A binder for this site on the large ribosomal subunit protein eL30 faces a mixed chemical problem. One helical face of the target displays leucine, methionine and tyrosine side chains among charged ones, so the binder has to cover nonpolar surface while leaving the charges either solvated or paired.

Target sequence: KVAKKSLESINSRLQLVMKSGKYVLGYKQTLKMIRQGKAKLVILANNCPALRKSEIEYYAMLAKTGVHHYSGNNIELGTACGKYYRVCTLAIIDPGKYYPGESLYSLMWDA

The starting point is a 70-residue minibinder that meets the target with two helices: DDDDEDDMSDEEFERWAERRLRKMEKALEEVAEKLESSGDPDDIELAKQLREIHPKRKARYLKIIEEERQ

The predicted pose of the binder on its target:
């Protein structure tokens, strides 16, 4: 129940971010935003390669950026972002008008 | 953005991964030094925690490299 409810909640938040917020998709752009301190939350698909995931988590730790481990794979995450391609990693820079405050805040740092 | 690591030989992958690890170590050192130079006791404590976590994160990263060789 918790995992299913959490996935539905983050999908709704992603739709709001894609609609009215700022974000980047992909490994290179995600790392860039983390290192620049612009990333508010990073989302990783459950099939993100382990080495890439470990590196992103490391930089997120340094930047105090929250990391959300999405329960779906890169196809499901891509679909949640409204894309017709796989999305393995993404960073939210500005959640936009109707971001769920407590849910994003609770996900910002999950060490 | 496509992942080009899948086309690498095992040796090329290892060198690439080791270069990434060295970059991560340099980044941690830069952050820790900035925190230590601020003079704020909370920042100094955070820098100590980051330095203590680094060996564990490095070991984990290296273990992942070995597991990816399977």
């Amino acid at each position: 129940k918790v995992a299913k409810k959490s996935l539905e909640s983050i999908n709704s938040r992603l739709q709001l971010v894609m609609k009215s917020g700022k974000y980047v998709l992909g490994y290179k752009q995600t790392l860039k935003m983390i290192r620049q301190g612009k990333a508010k939350l990073v989302i990783l698909a459950n099939n993100c390669p382990a080495l890439r995931k470990s590196e992103i988590e490391y930089y997120a730790m340094l930047a105090k950026t929250g990391v959300h481990h999405y329960s779906g794979n890169n196809i499901e995450l891509g679909t949640a972002c409204g894309k017709y391609y796989r999305v393995c990693t993404l960073a939210i820079i500005d959640p936009g008008k109707y971001y769920p405050g407590e849910s994003l805040y609770s996900l910002m740092w999950d060490a | 953005d496509d992942d080009d690591e899948d086309d690498m030989s095992d040796e090329e992958f290892e060198r690439w991964a080791e270069r990434r690890l060295r970059k991560m170590e340099k980044a941690l050192e830069e952050v820790a030094e900035k925190l230590e130079s601020s003079g704020d006791p909370d920042d100094i404590e955070l820098a100590k925690q980051l330095r203590e976590i680094h060996p564990k994160r490095k070991a984990r990263y290296l273990k992942i490299i070995e597991e990816e060789r399977q």

Every structure and effect described here comes from computer modelling of the interface, not from measurement. Each design is compared with the parent sequence, meaning the best one so far.

## Design 1: D2P

Binder Asp2 lies in the N-terminal loop and has no consistent contact with the target. What does D2P do?

Prediction: Predicted affinity is essentially unchanged, and the parent sequence stays. Pro2 rests against target Tyr85, but a contact from a probably flexible tail may be worth little.

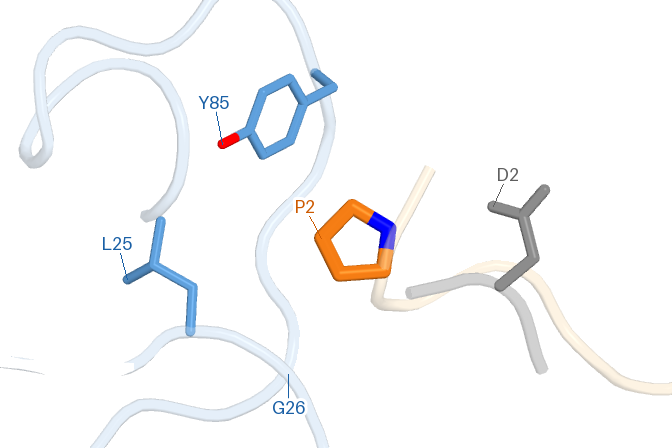
D2P near target Leu25, Gly26 and Tyr85, with the old binder laid onto the new pose, the old side chain gray, the new one orange and target residues blue. In every panel, a dashed line is a polar contact in that particular model; the text counts only contacts that most of the models share.

## Design 2: R57D

Arg57, in the binder's second helix, lies against target Tyr58. How does R57D fare?

Prediction: Predicted affinity falls steeply, and the mutation is dropped. No reliable binding arrangement emerges. Aspartate is probably too short to cover the tyrosine ring, and its charge may repel target Glu57.

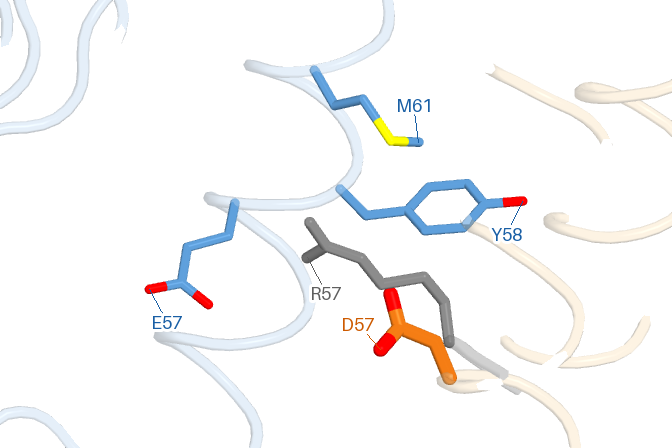
R57D laid onto the parent's pose, beside target Glu57, Tyr58 and Met61.

## Design 3: I65R

Binder Ile65, late in the second helix, contacts target Leu51. What happens when I65R puts a charge there?

Prediction: The design ties with the parent sequence in silico and is not kept. Arg65 only grazes Leu51, suggesting that close packing from this position matters little.

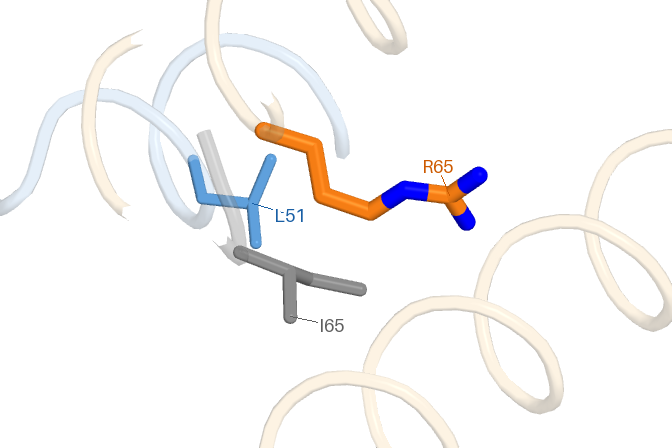
I65R beside target Leu51.

## Design 4: E5A, L28I, L50A

Binder Glu5, in the loop, has no lasting target contact. Leu28 in the first helix touches target Tyr58 and Leu62, and Leu50 in the second touches target Met61 and Leu62. What follows from E5A, L28I and L50A together?

Prediction: The design underperforms by a wide margin in silico and is discarded. The binder cannot be placed with confidence. Reshaping one leucine and truncating the other plausibly disrupts a shared hydrophobic patch, though no single mutation can be blamed.

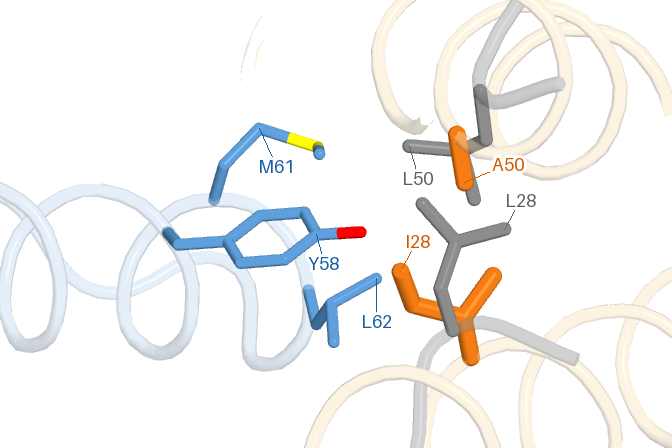
L28I and L50A with target Tyr58, Met61 and Leu62.

## Design 5: D2P, E5I, L46R

Binder loop residues Asp2 and Glu5 have no regular partners on the target, while Leu46, in the second helix, brushes target Lys64. What is the combined effect of D2P, E5I and L46R?

Prediction: Predicted affinity rises, and this design becomes the parent sequence. Arg46 hydrogen-bonds to the backbone of target Met61 and lies along Lys64, despite their like charges. Ile5 lightly touches target Arg52, and Pro2 makes no stable contact. The hydrogen bond is a plausible cause, but neither L46R nor E5I is tested alone.

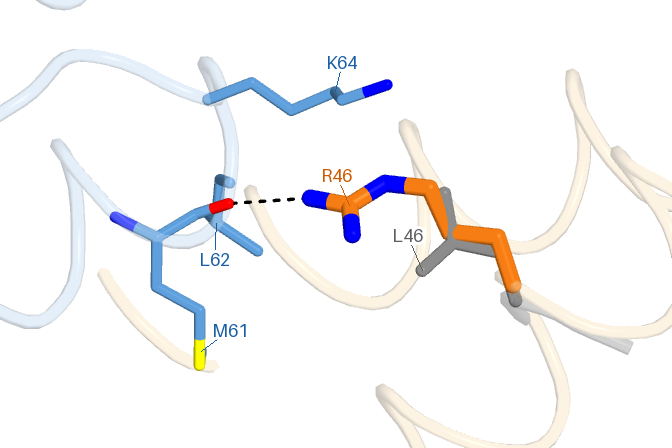
L46R with target Met61, Leu62 and Lys64.

## Design 6: I64L

In the binder's second helix, Ile64 sits against target Ala50 and Leu51. Does I64L make a difference?

Prediction: Predicted affinity holds steady, so Ile64 stays. Leucine covers the same residues, which suggests that either branching pattern fits.

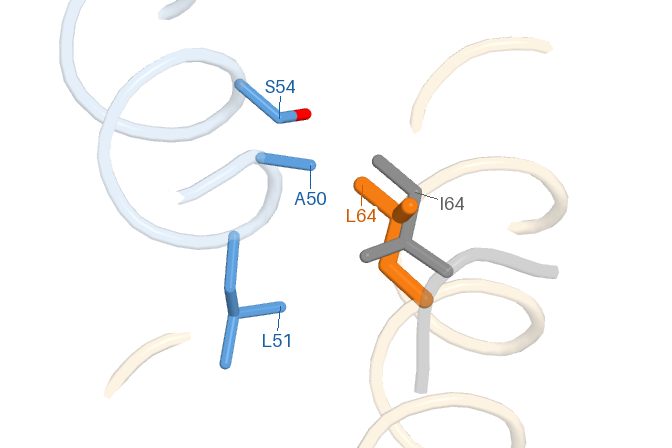
I64L near target Ala50, Leu51 and Ser54.

## Design 7: R20Q

Binder Arg20, in the first helix, lies against target Glu55 and forms a salt bridge with it. What does R20Q bring?

Prediction: Predicted affinity falls, and arginine is retained. Gln20 scarcely reaches Glu55. The shorter, neutral side chain cannot form the salt bridge, which likely accounts for the loss.

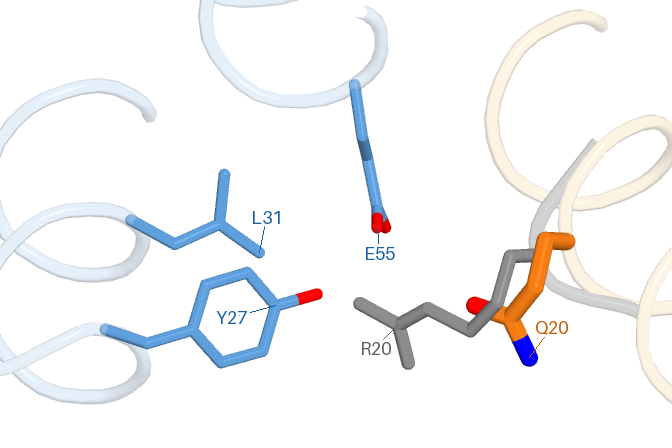
R20Q with target Tyr27, Leu31 and Glu55.

## Design 8: E11D, I53L, I64L

Binder Glu11, in the first helix, has no persistent target contact. In the second, Ile53 meets target Met61, and Ile64 meets target Ala50 and Leu51. How do E11D, I53L and I64L perform together?

Prediction: In silico the result is level with the parent sequence, which stays. Both leucines preserve the old contacts, and Asp11 remains unengaged. Binder His54 gains packing with target Tyr58, as does binder Arg57 with Met61, without evident benefit.

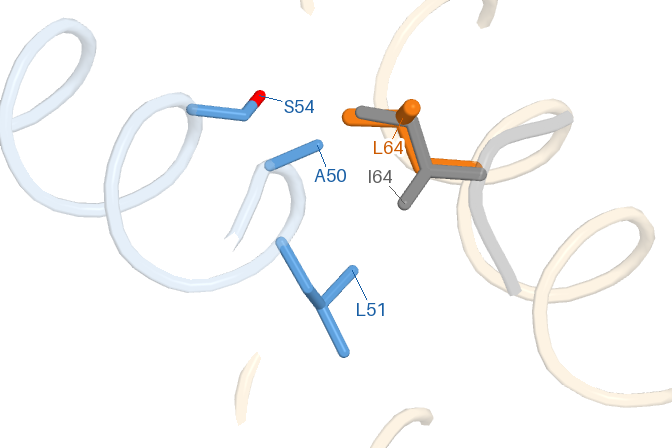
I64L, one of this design's mutations, with target Ala50, Leu51 and Ser54.

## Design 9: R57Y

Binder Arg57 leans on target Tyr58. What if R57Y supplies an aromatic ring instead?

Prediction: There is no appreciable change in predicted affinity, and the mutation is not adopted. Tyr57 contacts target Tyr58 and Ser54, hydrogen-bonding to the serine's side chain and backbone, while binder Arg60 gains a salt bridge to target Glu57. Since tyrosine is tolerated and aspartate is not, this position may need reach more than positive charge.

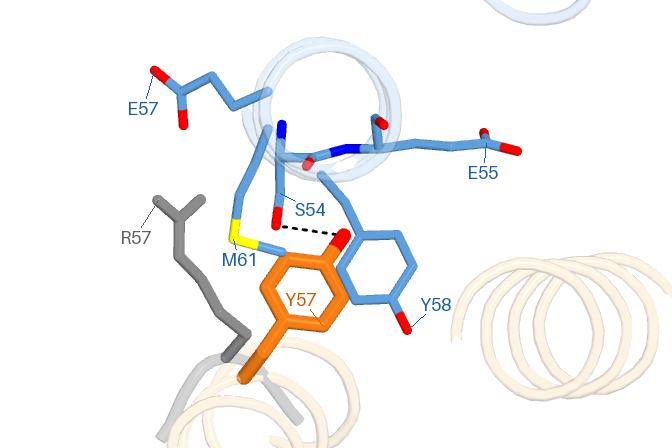
R57Y among target Ser54, Glu55, Glu57, Tyr58 and Met61.

## Design 10: I53L

Binder Ile53 contacts target Met61. What does I53L do on its own?

Prediction: The design matches the parent sequence in silico and does not replace it. Leu53 still meets Met61, whose flexible side chain probably accommodates either isomer.

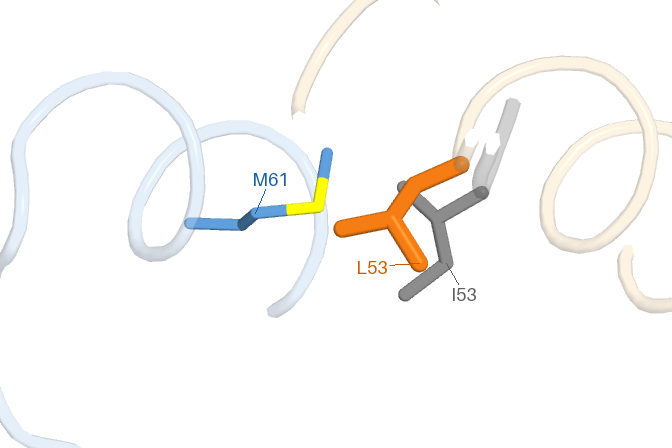
I53L beside target Met61.

## Design 11: R57Y, K58V, I64L

Along the binder's second helix, Arg57 touches target Tyr58, Lys58 has no settled partner on the target, and Ile64 touches target Ala50 and Leu51. What comes of combining R57Y, K58V and I64L?

Prediction: Predicted affinity stays about where it is, and none is carried forward. Tyr57 contacts target Ser54 and Tyr58, with hydrogen bonds to Ser54 and the Glu55 backbone. Val58 is unengaged, and Leu64 keeps the old contacts. Packing is lost between binder Phe13 and target Leu51 and between binder Leu28 and target Tyr58, so gains and losses may cancel.

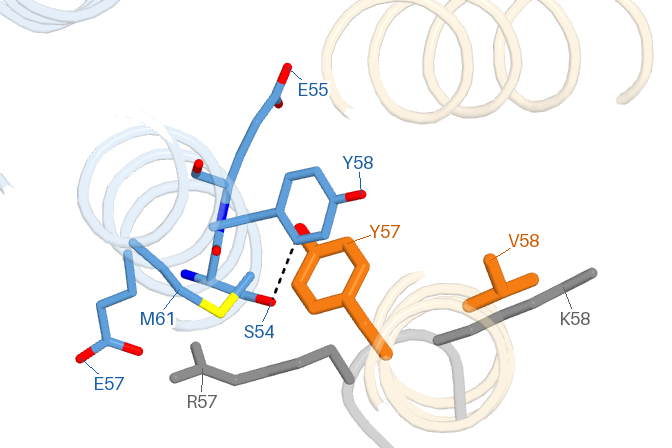
R57Y and K58V with target Ser54, Glu55, Glu57, Tyr58 and Met61.

## Design 12: K23G

Lys23, in the binder's first helix, just reaches target Tyr59. What happens when K23G removes its side chain?

Prediction: The mutation is neutral in silico and is left behind. The Gly23 backbone hydrogen-bonds to Tyr59, perhaps offsetting the usual cost of glycine in a helix.

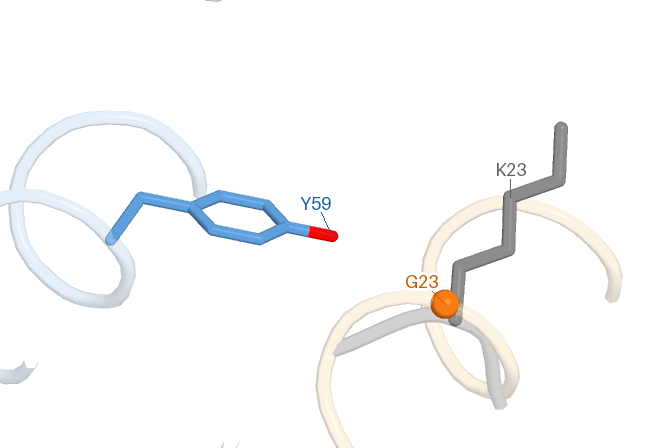
K23G beside target Tyr59.

## Design 13: F13L

Binder Phe13, in the first helix, rests on target Leu51. How does F13L compare?

Prediction: Predicted affinity is much the same, and Phe13 remains. Leu13 has no sustained contact with the target, but other binder residues around Leu51 may provide enough cover.

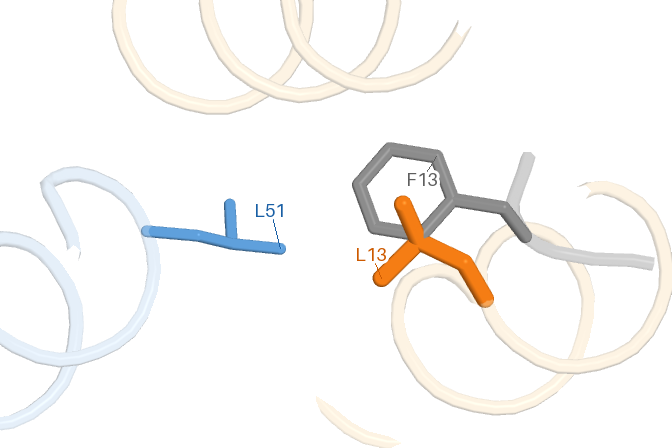
F13L near target Leu51.

## Design 14: I65S

Binder Ile65 also contacts target Leu51. What is the effect of I65S, which makes it small and polar?

Prediction: The design neither outperforms nor underperforms in silico, so the parent sequence stands. Ser65 only skims Leu51. Binder Tyr61 now contacts target Glu55, and binder Glu68 hydrogen-bonds to the Leu51 backbone. Together with I65R, this points to a permissive position.

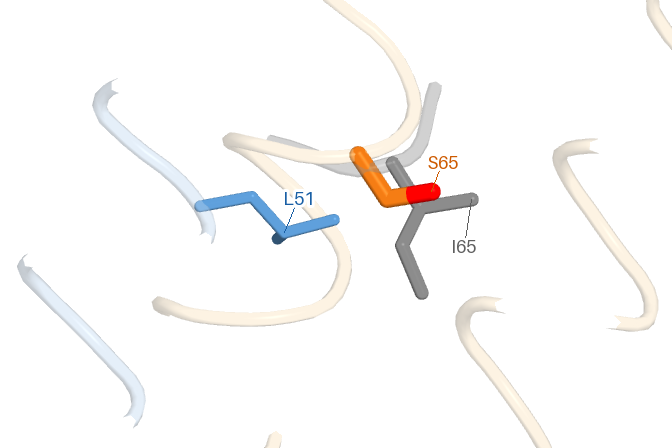
I65S near target Leu51.

## Design 15: W16Y

Trp16, in the binder's first helix, presses against target Leu51. What does the smaller ring of W16Y do?

Prediction: Predicted affinity rises sharply, making this the new parent sequence. Tyr16 still contacts Leu51, now joined by binder Ala17. Binder Ile5 settles against target Arg52 and binder His54 against target Tyr58, although the backbone hydrogen bond from binder Met24 to Tyr58 disappears. The smaller ring may let the whole binder seat more snugly.

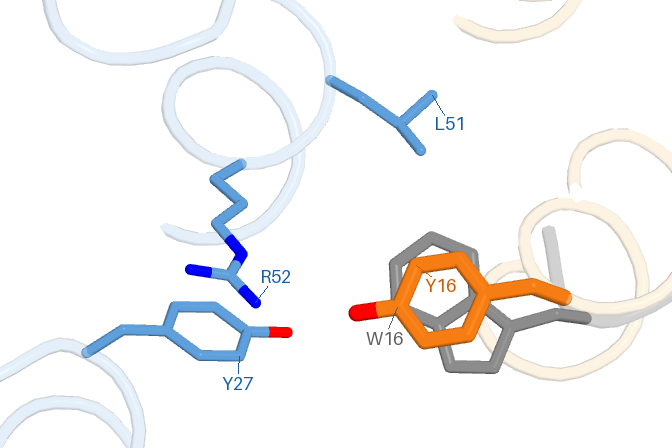
W16Y with target Tyr27, Leu51 and Arg52.

## Design 16: M24K, R46L, Y61F

Binder Met24, in the first helix, touches target Glu55, Tyr58 and Tyr59. In the second, Arg46 engages target Lys64 and the Met61 backbone, and Tyr61 contacts target Leu51. How do M24K, R46L and Y61F fare together?

Prediction: A large fall in predicted affinity leaves the parent sequence in place. The modelled complex is too uncertain to assign contacts. Lysine may put a charge into a tightly packed spot, while R46L removes a hydrogen-bonding side chain and Y61F a hydroxyl. Their separate effects are unknown.

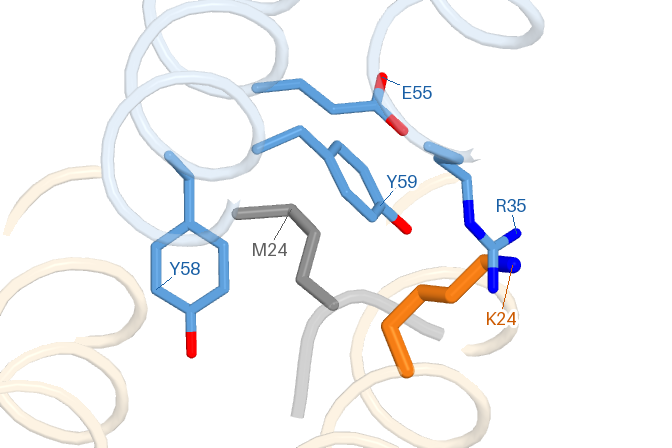
M24K laid onto the parent's pose, among target Arg35, Glu55, Tyr58 and Tyr59.

## Design 17: I65V

In the current parent sequence, binder Ile65 makes only glancing contact with target Leu51. What does I65V change?

Prediction: Predicted affinity is effectively unaltered, and Ile65 stays. Valine touches Leu51 just as lightly, so the missing carbon probably contributes little.

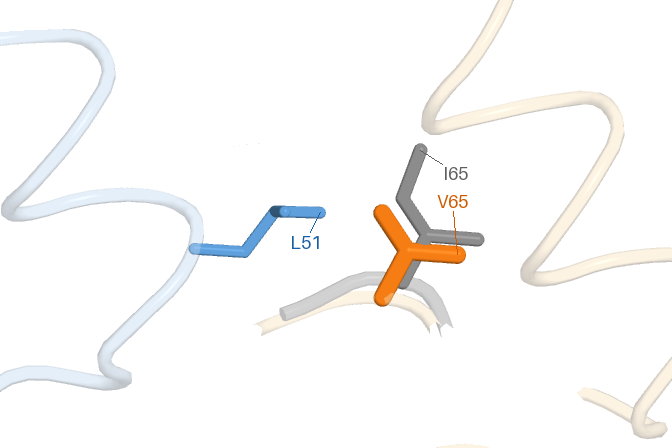
I65V beside target Leu51.

## What the predictions favor

Design 15 is the best overall. It carries D2P, E5I, W16Y and L46R, far outperforms the starting sequence in silico, and has a confidently modelled interface.

Final sequence: DPDDIDDMSDEEFERYAERRLRKMEKALEEVAEKLESSGDPDDIERAKQLREIHPKRKARYLKIIEEERQ

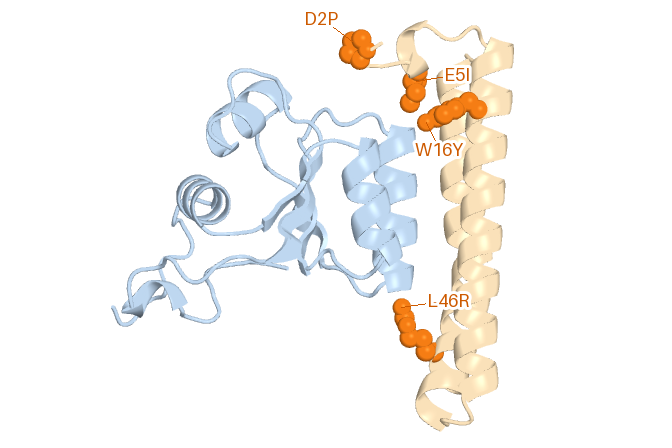
The final complex, with the target pale blue, the binder pale orange and side chains that differ from the start as orange spheres.

The predictions favor nonpolar cover along the target helix. Binder Met24, Ala27, Leu28, Leu50 and Ile53 spread over target Tyr58, Tyr59, Met61 and Leu62, while binder Phe13, Tyr16, Ala17, Tyr61 and Ile64 surround target Leu51. Tyrosine in place of tryptophan at binder position 16 gives the only gain traceable to a single mutation. Binder positions 13, 53 and 64 accept leucine, and position 65 accepts charged, polar or nonpolar side chains.

Long polar side chains complete the modelled interface. The predictions favor arginine at binder position 20 to pair with target Glu55, and arginine or tyrosine at position 57 to cover target Tyr58, which also hydrogen-bonds with binder His54. Binder Arg46, reaching the target Met61 backbone, is favored as part of a group with Pro2 and Ile5.

They argue against giving up the salt bridge at binder position 20 or placing a short acidic residue at 57. Less certainly, because these mutations come only in combinations, they disfavor a charge at binder position 24 and reshaping or shortening the leucines at 28 and 50.